# Editing a minibinder against MraZ

The target is the transcriptional regulator MraZ from Spirochaetota.

Target sequence: MEFYRQYSVTVDDKGRIRLPAEIRKNISGETLVLTKGLEKCLWLYLPEAWEDVSSVTRRKAGAYSSRVHRVVRRVIAPATEVHIDKTGRVKLSLSLMKSVGISKSCYLIGMGQFLELWDEAALDANESEHSSEVQETWEGFAGESSSENSL

Starting binder sequence: DDEIVRELRRLLRRAKGTKYYKRLKRIIRRFLRVVDILEKLGDDGFMKFLVSFLEDFVENGNQGAIQAANIFIAAV

The predicted pose of the binder on its target:
């Protein structure tokens, strides 16, 4: 069960977003996991997918890197379950919204096994800043089969 | 030959012929893009941490290990 589209969504006066019908229909339960993403965005995971990620991270105890610890504090530790209400809405934490600059107009983006939620201005700026990096990454994928000997 | 590169080659050889081979190769290419950064930073702990997820994937087929590795690679 994978998510691949980009949707425009709006945060309402109660701090909620409505999940697009296509996304809601592919979520069998009434719960998602909300956390802060690595960039200026929020992440929404299915609970079982999140447990897979978080449990294996916890089992790799013995990491001796402040970078590992910073990722854990930013992304893993603040993760919380949120309820999908009868209208298909999910309430966001105001503090999490402020931490990533979400105000009202957002993109909800399918990333395969999770969703990203970005303020529209933040995503537009991010794409503008990193457009050449995206081109280089795409060209690397196109040559993947012909450069297998590099491994 | 860097020790990390040798280890990643060993993992890839072990996965050859399995349904996980292409996915492992893709994540290894992403990892190799950040190895130079991590070496400049002297963060051997981070690199070993990432390798441990790939080892878990190869040994146990743990899909969560690949997804966790992607998160940590992206954080570099």
């Amino acid at each position: 069960m994978e998510f691949y589209r980009q949707y425009s969504v709006t945060v309402d006066d109660k701090g909620r977003i409505r999940l697009p019908a296509e996304i809601r229909k592919n979520i069998s339960g009434e719960t998602l996991v909300l956390t802060k993403g690595l960039e200026k965005c929020l992440w929404l995971y299915l609970p079982e997918a999140w447990e897979d990620v978080s449990s294996v991270t916890r089992r790799k105890a013995g990491a001796y890197s402040s970078r590992v610890h910073r990722v854990v504090r930013r992304v893993i530790a603040p993760a919380t379950e949120v309820h999908i209400d009868k209208t298909g809405r999910v309430k966001l934490s105001l503090s999490l919204m402020k931490s990533v600059g979400i105000s009202k107009s957002c993109y909800l983006i399918g990333m395969g096994q999770f969703l990203e939620l970005w303020d529209e201005a933040a995503l537009d700026a991010n794409e503008s800043e990193h457009s050449s990096e995206v081109q280089e990454t795409w060209e690397g994928f196109a040559g993947e089969s012909s450069s297998e000997n590099s491994l | 030959d860097d020790e990390i590169v040798r280890e990643l080659r060993r993992l890839l050889r072990r996965a050859k012929g399995t349904k996980y081979y292409k996915r492992l190769k893709r994540i290894i290419r992403r990892f190799l893009r950040v190895v130079d950064i991590l070496e400049k930073l002297g963060d051997d702990g981070f690199m070993k941490f990432l390798v441990s997820f790939l080892e878990d994937f190869v040994e146990n087929g743990n899909q969560g290990a690949i997804q966790a590795a992607n998160i940590f690679i992206a954080a570099v």

All structures and outcomes here are computed predictions, and none has been measured.

## The contact face of helices 3 and 4

Step 1. Do D to E at position 56, A to V at position 68 and A to D at position 75 together impair binding?

Result: Yes, predicted binding is badly impaired. In the starting binder, which is the parent sequence for now, D56 rests against target K60, A68 grazes target V53, V56 and T57, and A75 sits on target L38. The variant has no reliable placement on the target. Crowding at position 68 or a charge beside the leucine could be responsible, but this step cannot separate the edits.

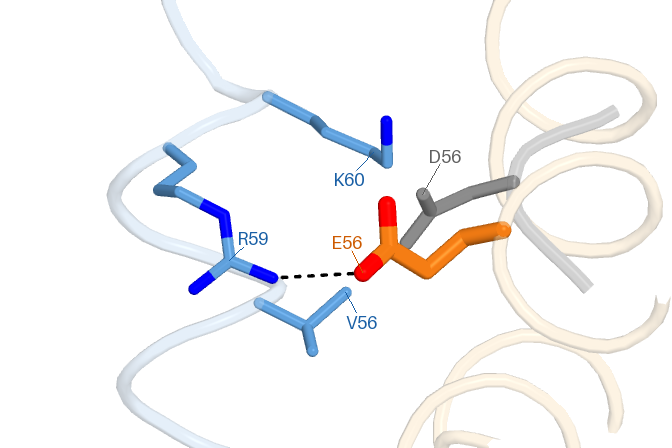
D to E at position 56, with the old side chain gray, the new one orange and target V56, R59 and K60 blue. These views use one predicted model apiece and draw its polar contacts as dashes; the text goes by what most predictions agree on, which may be fewer bonds.

Step 2. Is binding better after F to N at position 46, Q to L at position 67 and I to L at position 71?

Result: No, it is predicted to be far worse. In the parent sequence, F46 lies against target R67 and V68, Q67 touches target V53 and hydrogen-bonds to target Q113, and I71 meets target W43. With an aromatic ring and a hydrogen-bonding amide both gone, no convincing complex emerges.

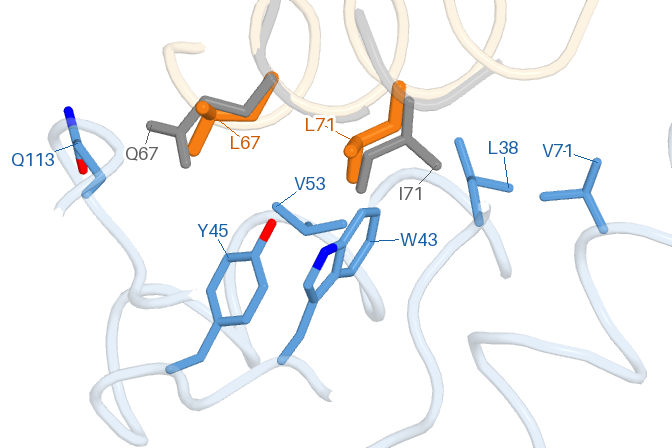
I to L at position 71 and Q to L at position 67, overlaid on the parent's pose beside target L38, W43, Y45, V53, V71 and Q113.

## Helix 2 and the phenylalanines of helix 3

Step 3. With I to V at position 28, is binding better, worse or the same?

Result: About the same in the prediction, so the parent sequence stays. Binder I28 only brushes target L151, and the shorter valine makes no lasting contact, so there is probably little to lose. Binder R29 gains a salt bridge to target E148 without evident benefit.

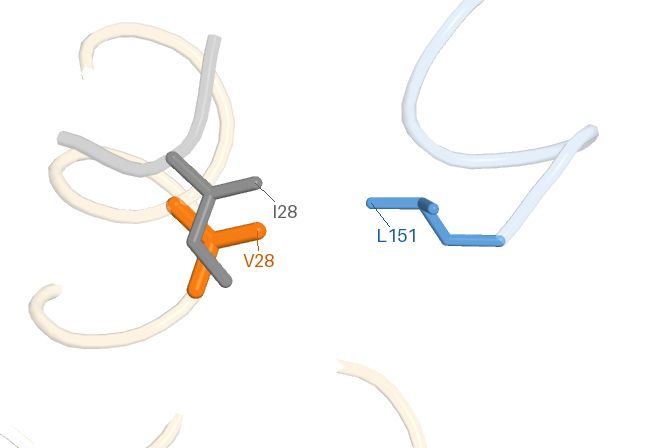
I to V at position 28, near target L151.

Step 4. Does F to S at position 46 improve or worsen binding?

Result: It worsens predicted binding. The binder's phenylalanine covers target R67 and V68, whereas serine makes a hydrogen bond to target S65. A small polar contact, which must compete with water, apparently cannot replace the surface that the ring buries.

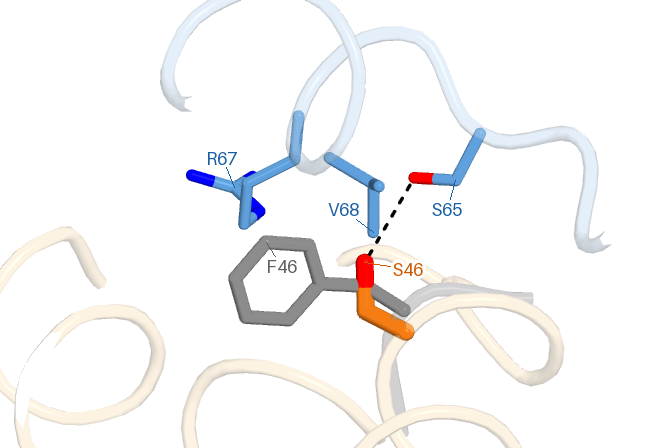
F to S at position 46, with target S65, R67 and V68.

Step 5. How does a variant with I to Y at position 28, F to M at position 49 and A to E at position 68 stack up against the parent sequence?

Result: Far behind on predicted binding, with no dependable bound arrangement. In the parent, F49 nestles among target K60, A63 and V68, while I28 and A68 make only glancing contacts. Losing the flat ring may matter, as may putting a charge near target V53 and V56.

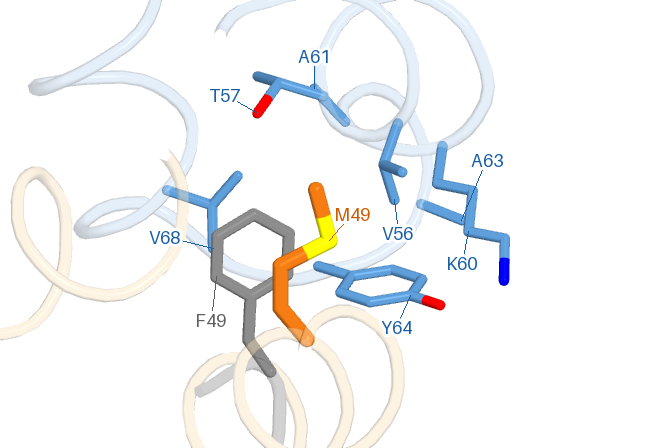
F to M at position 49, among target V56, T57, K60, A61, A63, Y64 and V68.

Step 6. Is binding impaired by R to F at position 33, F to H at position 53 and D to V at position 56?

Result: Yes, severely, according to the prediction. Before the edits, binder R33 skims target E136, T137 and G140, F53 presses on target V56, T57 and K60, and D56 leans on the same lysine. The variant's position is uncertain. A more polar ring and the loss of an acid beside target K60 are both plausible costs.

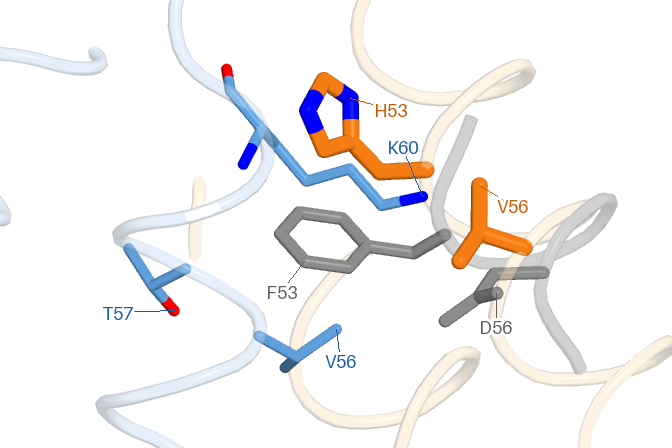
F to H at position 53 and D to V at position 56, overlaid on the parent's pose beside target V56, T57 and K60.

## Around target K60 and V68

Step 7. Is binding better after D to E at position 56 alone?

Result: Yes, it is predicted to be better, and this variant becomes the parent sequence. Glutamate keeps the contact with target K60 and forms salt bridges to both R59 and K60, probably because its extra methylene brings the acid within reach. Binder R33 also pairs with target E144, and binder K25 hydrogen-bonds to the backbone of target E148. The loss in step 1 therefore seems to involve position 68, position 75 or both.

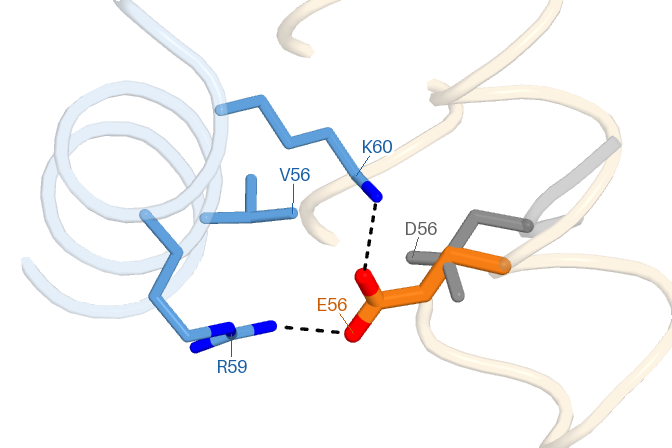
D to E at position 56, with target V56, R59 and K60.

Step 8. Do R to K at position 33, N to A at position 62 and F to M at position 72 leave binding better, worse or the same?

Result: Much worse, as modelled, and no trustworthy complex forms. In the parent, R33 bridges to target E144, N62 lightly touches target V56 and R59, and F72 fills a patch made of target T57, V68, V71 and V72. Flexible methionine may fill that patch poorly, though its effect is not isolated.

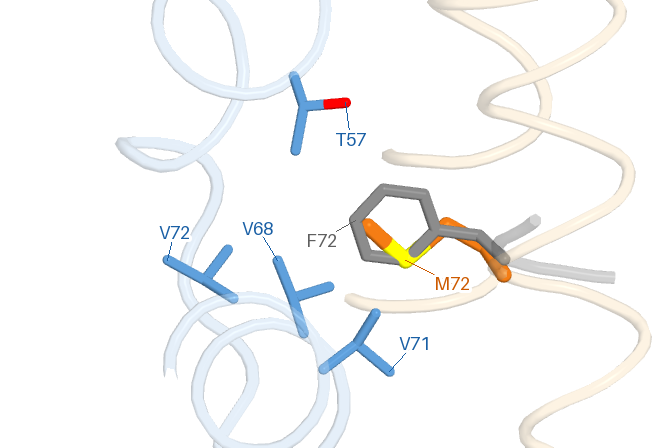
F to M at position 72, with target T57, V68, V71 and V72.

Step 9. Does combining L to I at position 41, S to D at position 52 and A to L at position 75 improve or worsen binding?

Result: It greatly worsens predicted binding. The parent's L41 grazes target R67, S52 holds target K60 through packing and a backbone hydrogen bond, and A75 meets target L38. The variant cannot be placed reliably. Larger side chains may fit poorly at positions 52 and 75, even where their chemistry looks complementary.

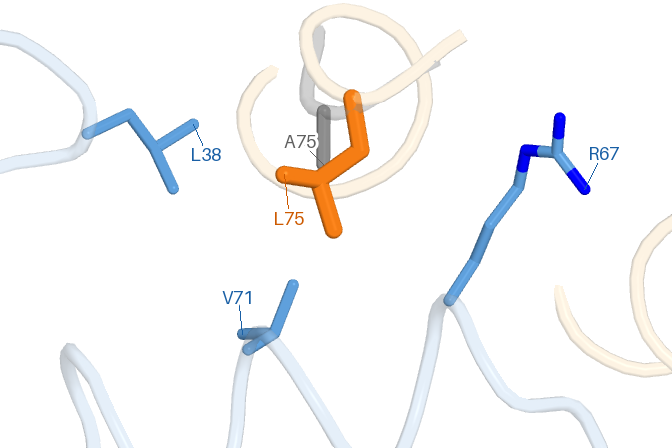
A to L at position 75, with target L38, R67 and V71.

Step 10. How does F to S at position 46 compare with the parent sequence, now that it carries E56?

Result: Far behind it in predicted binding. Serine again trades packing against target R67 and V68 for a hydrogen bond to S65, and binder K25 loses its bond to the backbone of target E148. The new salt bridges do not appear to make the ring dispensable.

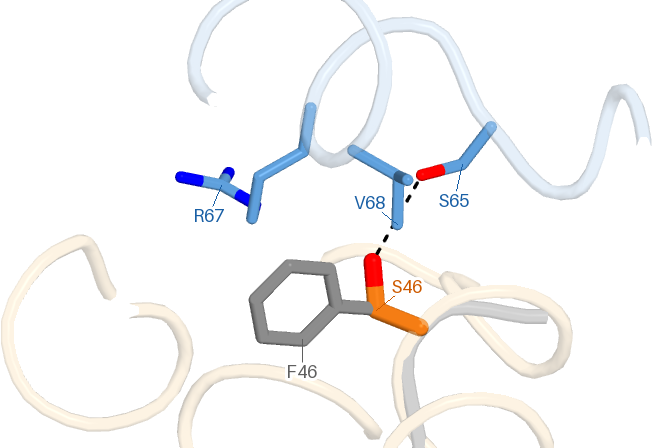
F to S at position 46, beside target S65, R67 and V68.

Step 11. Do K to R at position 25, A to Q at position 68 and F to L at position 72 impair binding?

Result: Yes, computed binding drops sharply, leaving no clear docking position. The parent's K25 contacts target E148, while A68 and F72 face a valine-rich stretch of the target. Glutamine adds polar bulk there and leucine offers less surface than phenylalanine, so either could disturb the fit.

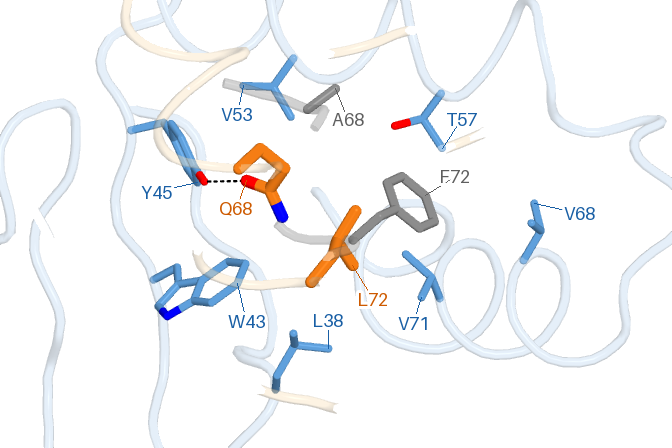
F to L at position 72 and A to Q at position 68, with target L38, W43, Y45, V53, T57, V68 and V71.

Step 12. Is binding better after F to Q at position 53?

Result: No, it is expected to be far worse. The binder's ring lies firmly on target V56, T57 and K60, which glutamine hardly reaches. Binder S52 and E56 also stop packing against target K60, and binder F72 loses target V72. This single edit suggests that nonpolar bulk at position 53 supports the surrounding contacts too.

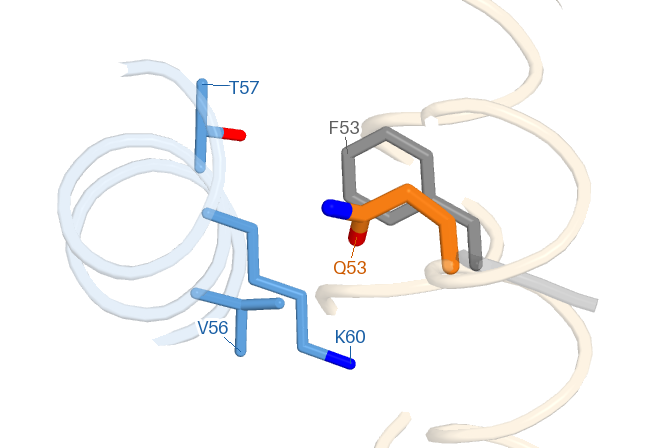
F to Q at position 53, with target V56, T57 and K60.

Step 13. With F to T at position 53, A to M at position 74 and A to M at position 75, is binding better, worse or the same?

Result: Far worse in the prediction. Both methionines settle on target L38, and M75 also reaches target V71, but threonine only skims target V56 and K60. Binder R33 loses its salt bridge and binder S52 its packing. The added contacts on helix 4 seemingly fail to offset these losses.

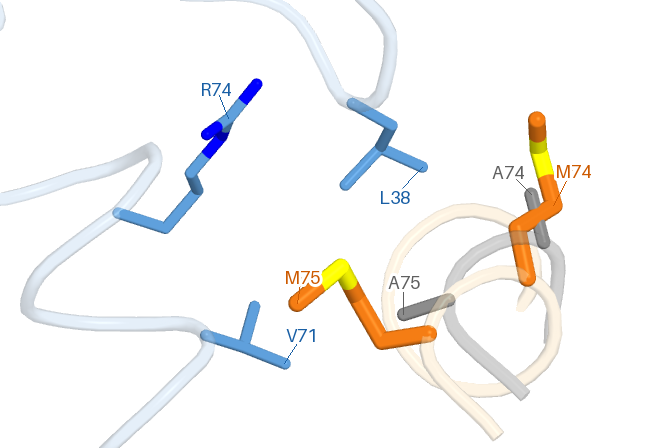
A to M at positions 74 and 75, with target L38, V71 and R74.

Step 14. Do R to K at position 29, L to K at position 41 and F to E at position 53 improve or worsen binding?

Result: They worsen modelled binding. Binder E53 forms salt bridges to target R59 and K60 but gives up the ring's packing on V56 and T57. Binder K41 scarcely touches target R67, and helix 2 loosens its hold on target E144 and E148 at positions 25, 29 and 33. Extra salt bridges do not guarantee a better interface.

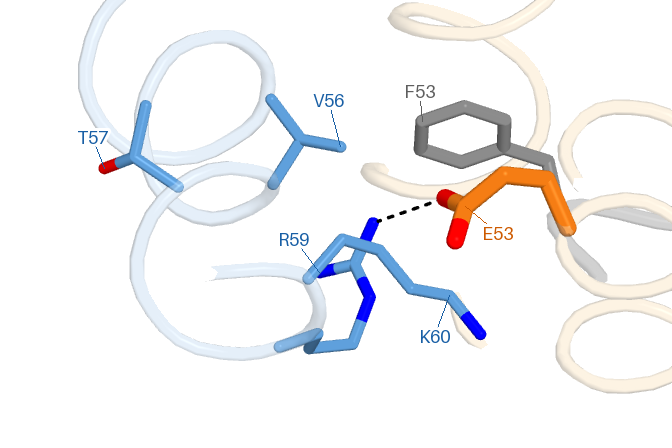
F to E at position 53, with target V56, T57, R59 and K60.

## Around target R67, W43 and L38

Step 15. Where does a variant with R to K at position 33, F to S at position 46 and N to S at position 62 stand against the parent sequence?

Result: Behind it on predicted binding. Binder K33 lacks arginine's bridge to target E144, S46 again swaps packing for a bond to target S65, and S62 stays peripheral. Steps 4 and 10 make the missing ring a likely contributor.

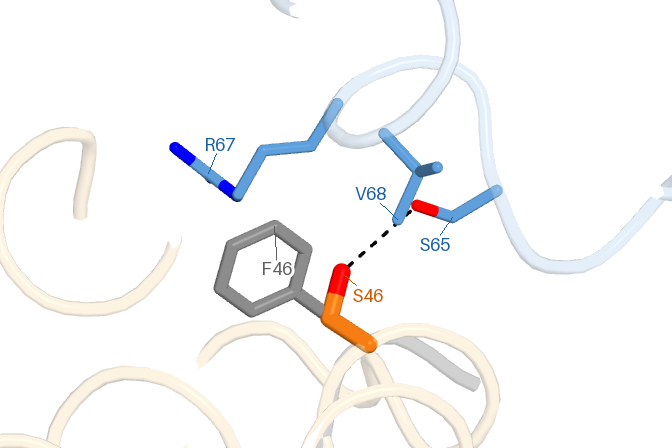
F to S at position 46, near target S65, R67 and V68.

Step 16. Does I to V at position 71 impair binding?

Result: Yes, predicted binding is impaired. Valine still contacts target W43, while the distant salt bridge between binder R33 and target E144 disappears. The smaller side chain may cover the tryptophan less fully, but the local contacts do not clearly explain the loss.

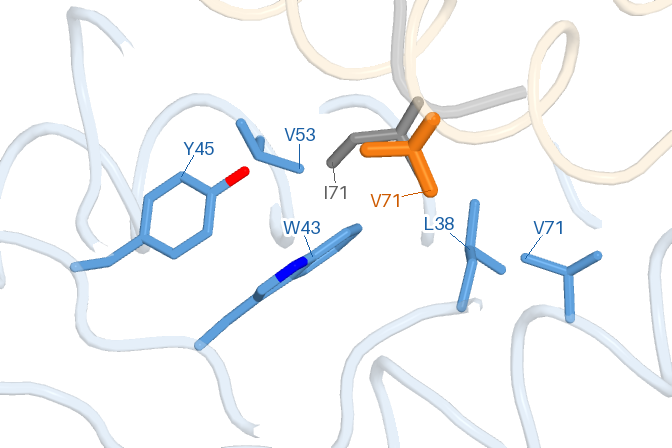
I to V at position 71, with target L38, W43, Y45, V53 and V71.

Step 17. Is binding better after L to E at position 41, F to L at position 53 and A to S at position 75?

Result: Yes, it is predicted to be better, and all three edits enter the parent sequence. Binder E41 turns a glancing contact with target R67 into a salt bridge. Binder S75 stays on target L38 and adds a backbone hydrogen bond to R67, which binder V76 now touches too. Binder L53 keeps the packing on target V56 and K60, so an aromatic ring seems unnecessary there. The gain comes despite binder S52 losing its backbone bond to target K60 and binder F72 losing target V72. The cluster around target R67 may explain it, but no edit can be credited alone.

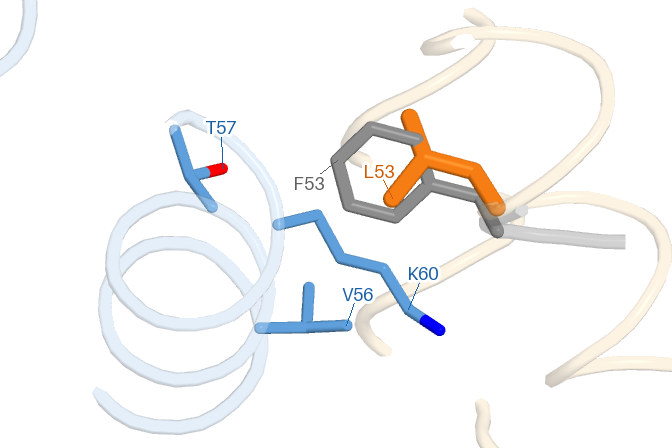
F to L at position 53, with target V56, T57 and K60.

Step 18. Do F to S at position 46, N to S at position 62 and I to M at position 66 make binding better, worse or the same?

Result: Worse, as computed. Binder S46 once more bonds to target S65 instead of covering R67 and V68, and binder S75 loses its backbone bond to target R67. Neither S62 nor M66 holds a contact with the target, which points toward position 46.

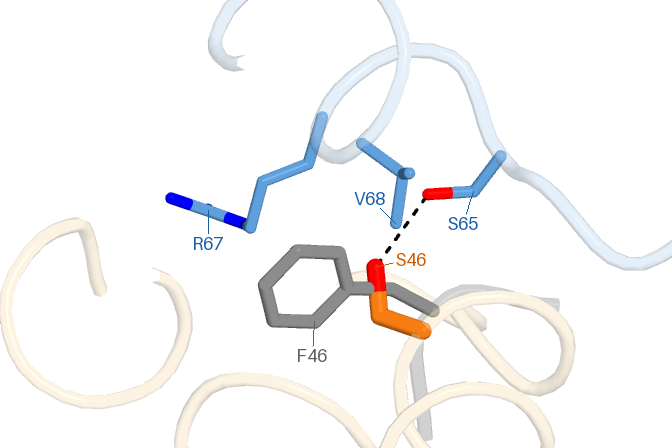
F to S at position 46, alongside target S65, R67 and V68.

Step 19. Does I to M at position 66 alone improve or worsen binding?

Result: Neither. The prediction looks neutral, and the parent sequence is kept. Neither side chain engages the target, although binder A65 gains a contact with target V56. This suggests that the methionine contributes little to the loss in step 18.

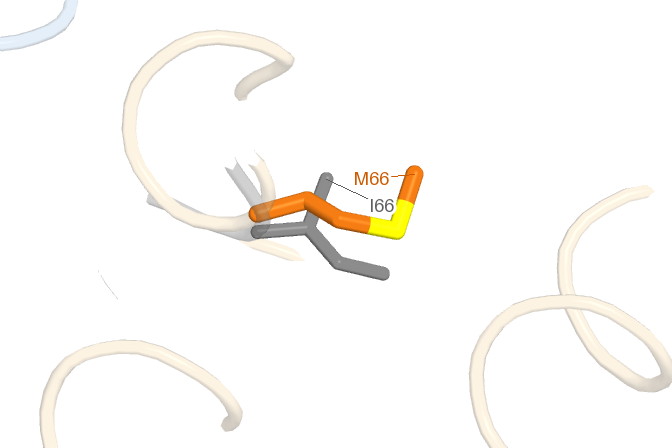
I to M at position 66, with no target residue close enough to draw.

## What MraZ wants from a binder

The best design comes from step 17 and is predicted to bind far better than the start, with a confidently modelled interface. It carries L to E at position 41, F to L at position 53, D to E at position 56 and A to S at position 75.

Final binder sequence: DDEIVRELRRLLRRAKGTKYYKRLKRIIRRFLRVVDILEKEGDDGFMKFLVSLLEEFVENGNQGAIQAANIFIASV

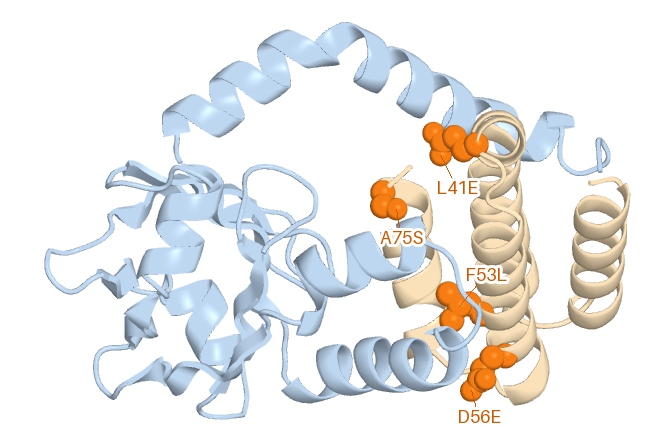
The final complex, with the target pale blue, the binder pale orange and the side chains that differ from the start as orange spheres.

The predictions favor a nonpolar center on helices 3 and 4. The clearest evidence is for phenylalanine at position 46 against target R67 and V68, leucine or phenylalanine at 53 against target V56 and K60, and isoleucine over valine at 71 against target W43. Binder F49, F72 and Q67 also look worth keeping, though they change only alongside other edits.

Around that center, the predictions favor acids that reach the target's basic residues: glutamate at 56 for R59 and K60 and, less certainly, at 41 for R67. Basic residues on helix 2 complement target E144 and E148.

They disfavor trading nonpolar packing at positions 46 and 53 for polar contacts. Small side chains look safest at 68 and 75, where every variant with something larger than alanine or serine fares far worse, although always in combination with other edits.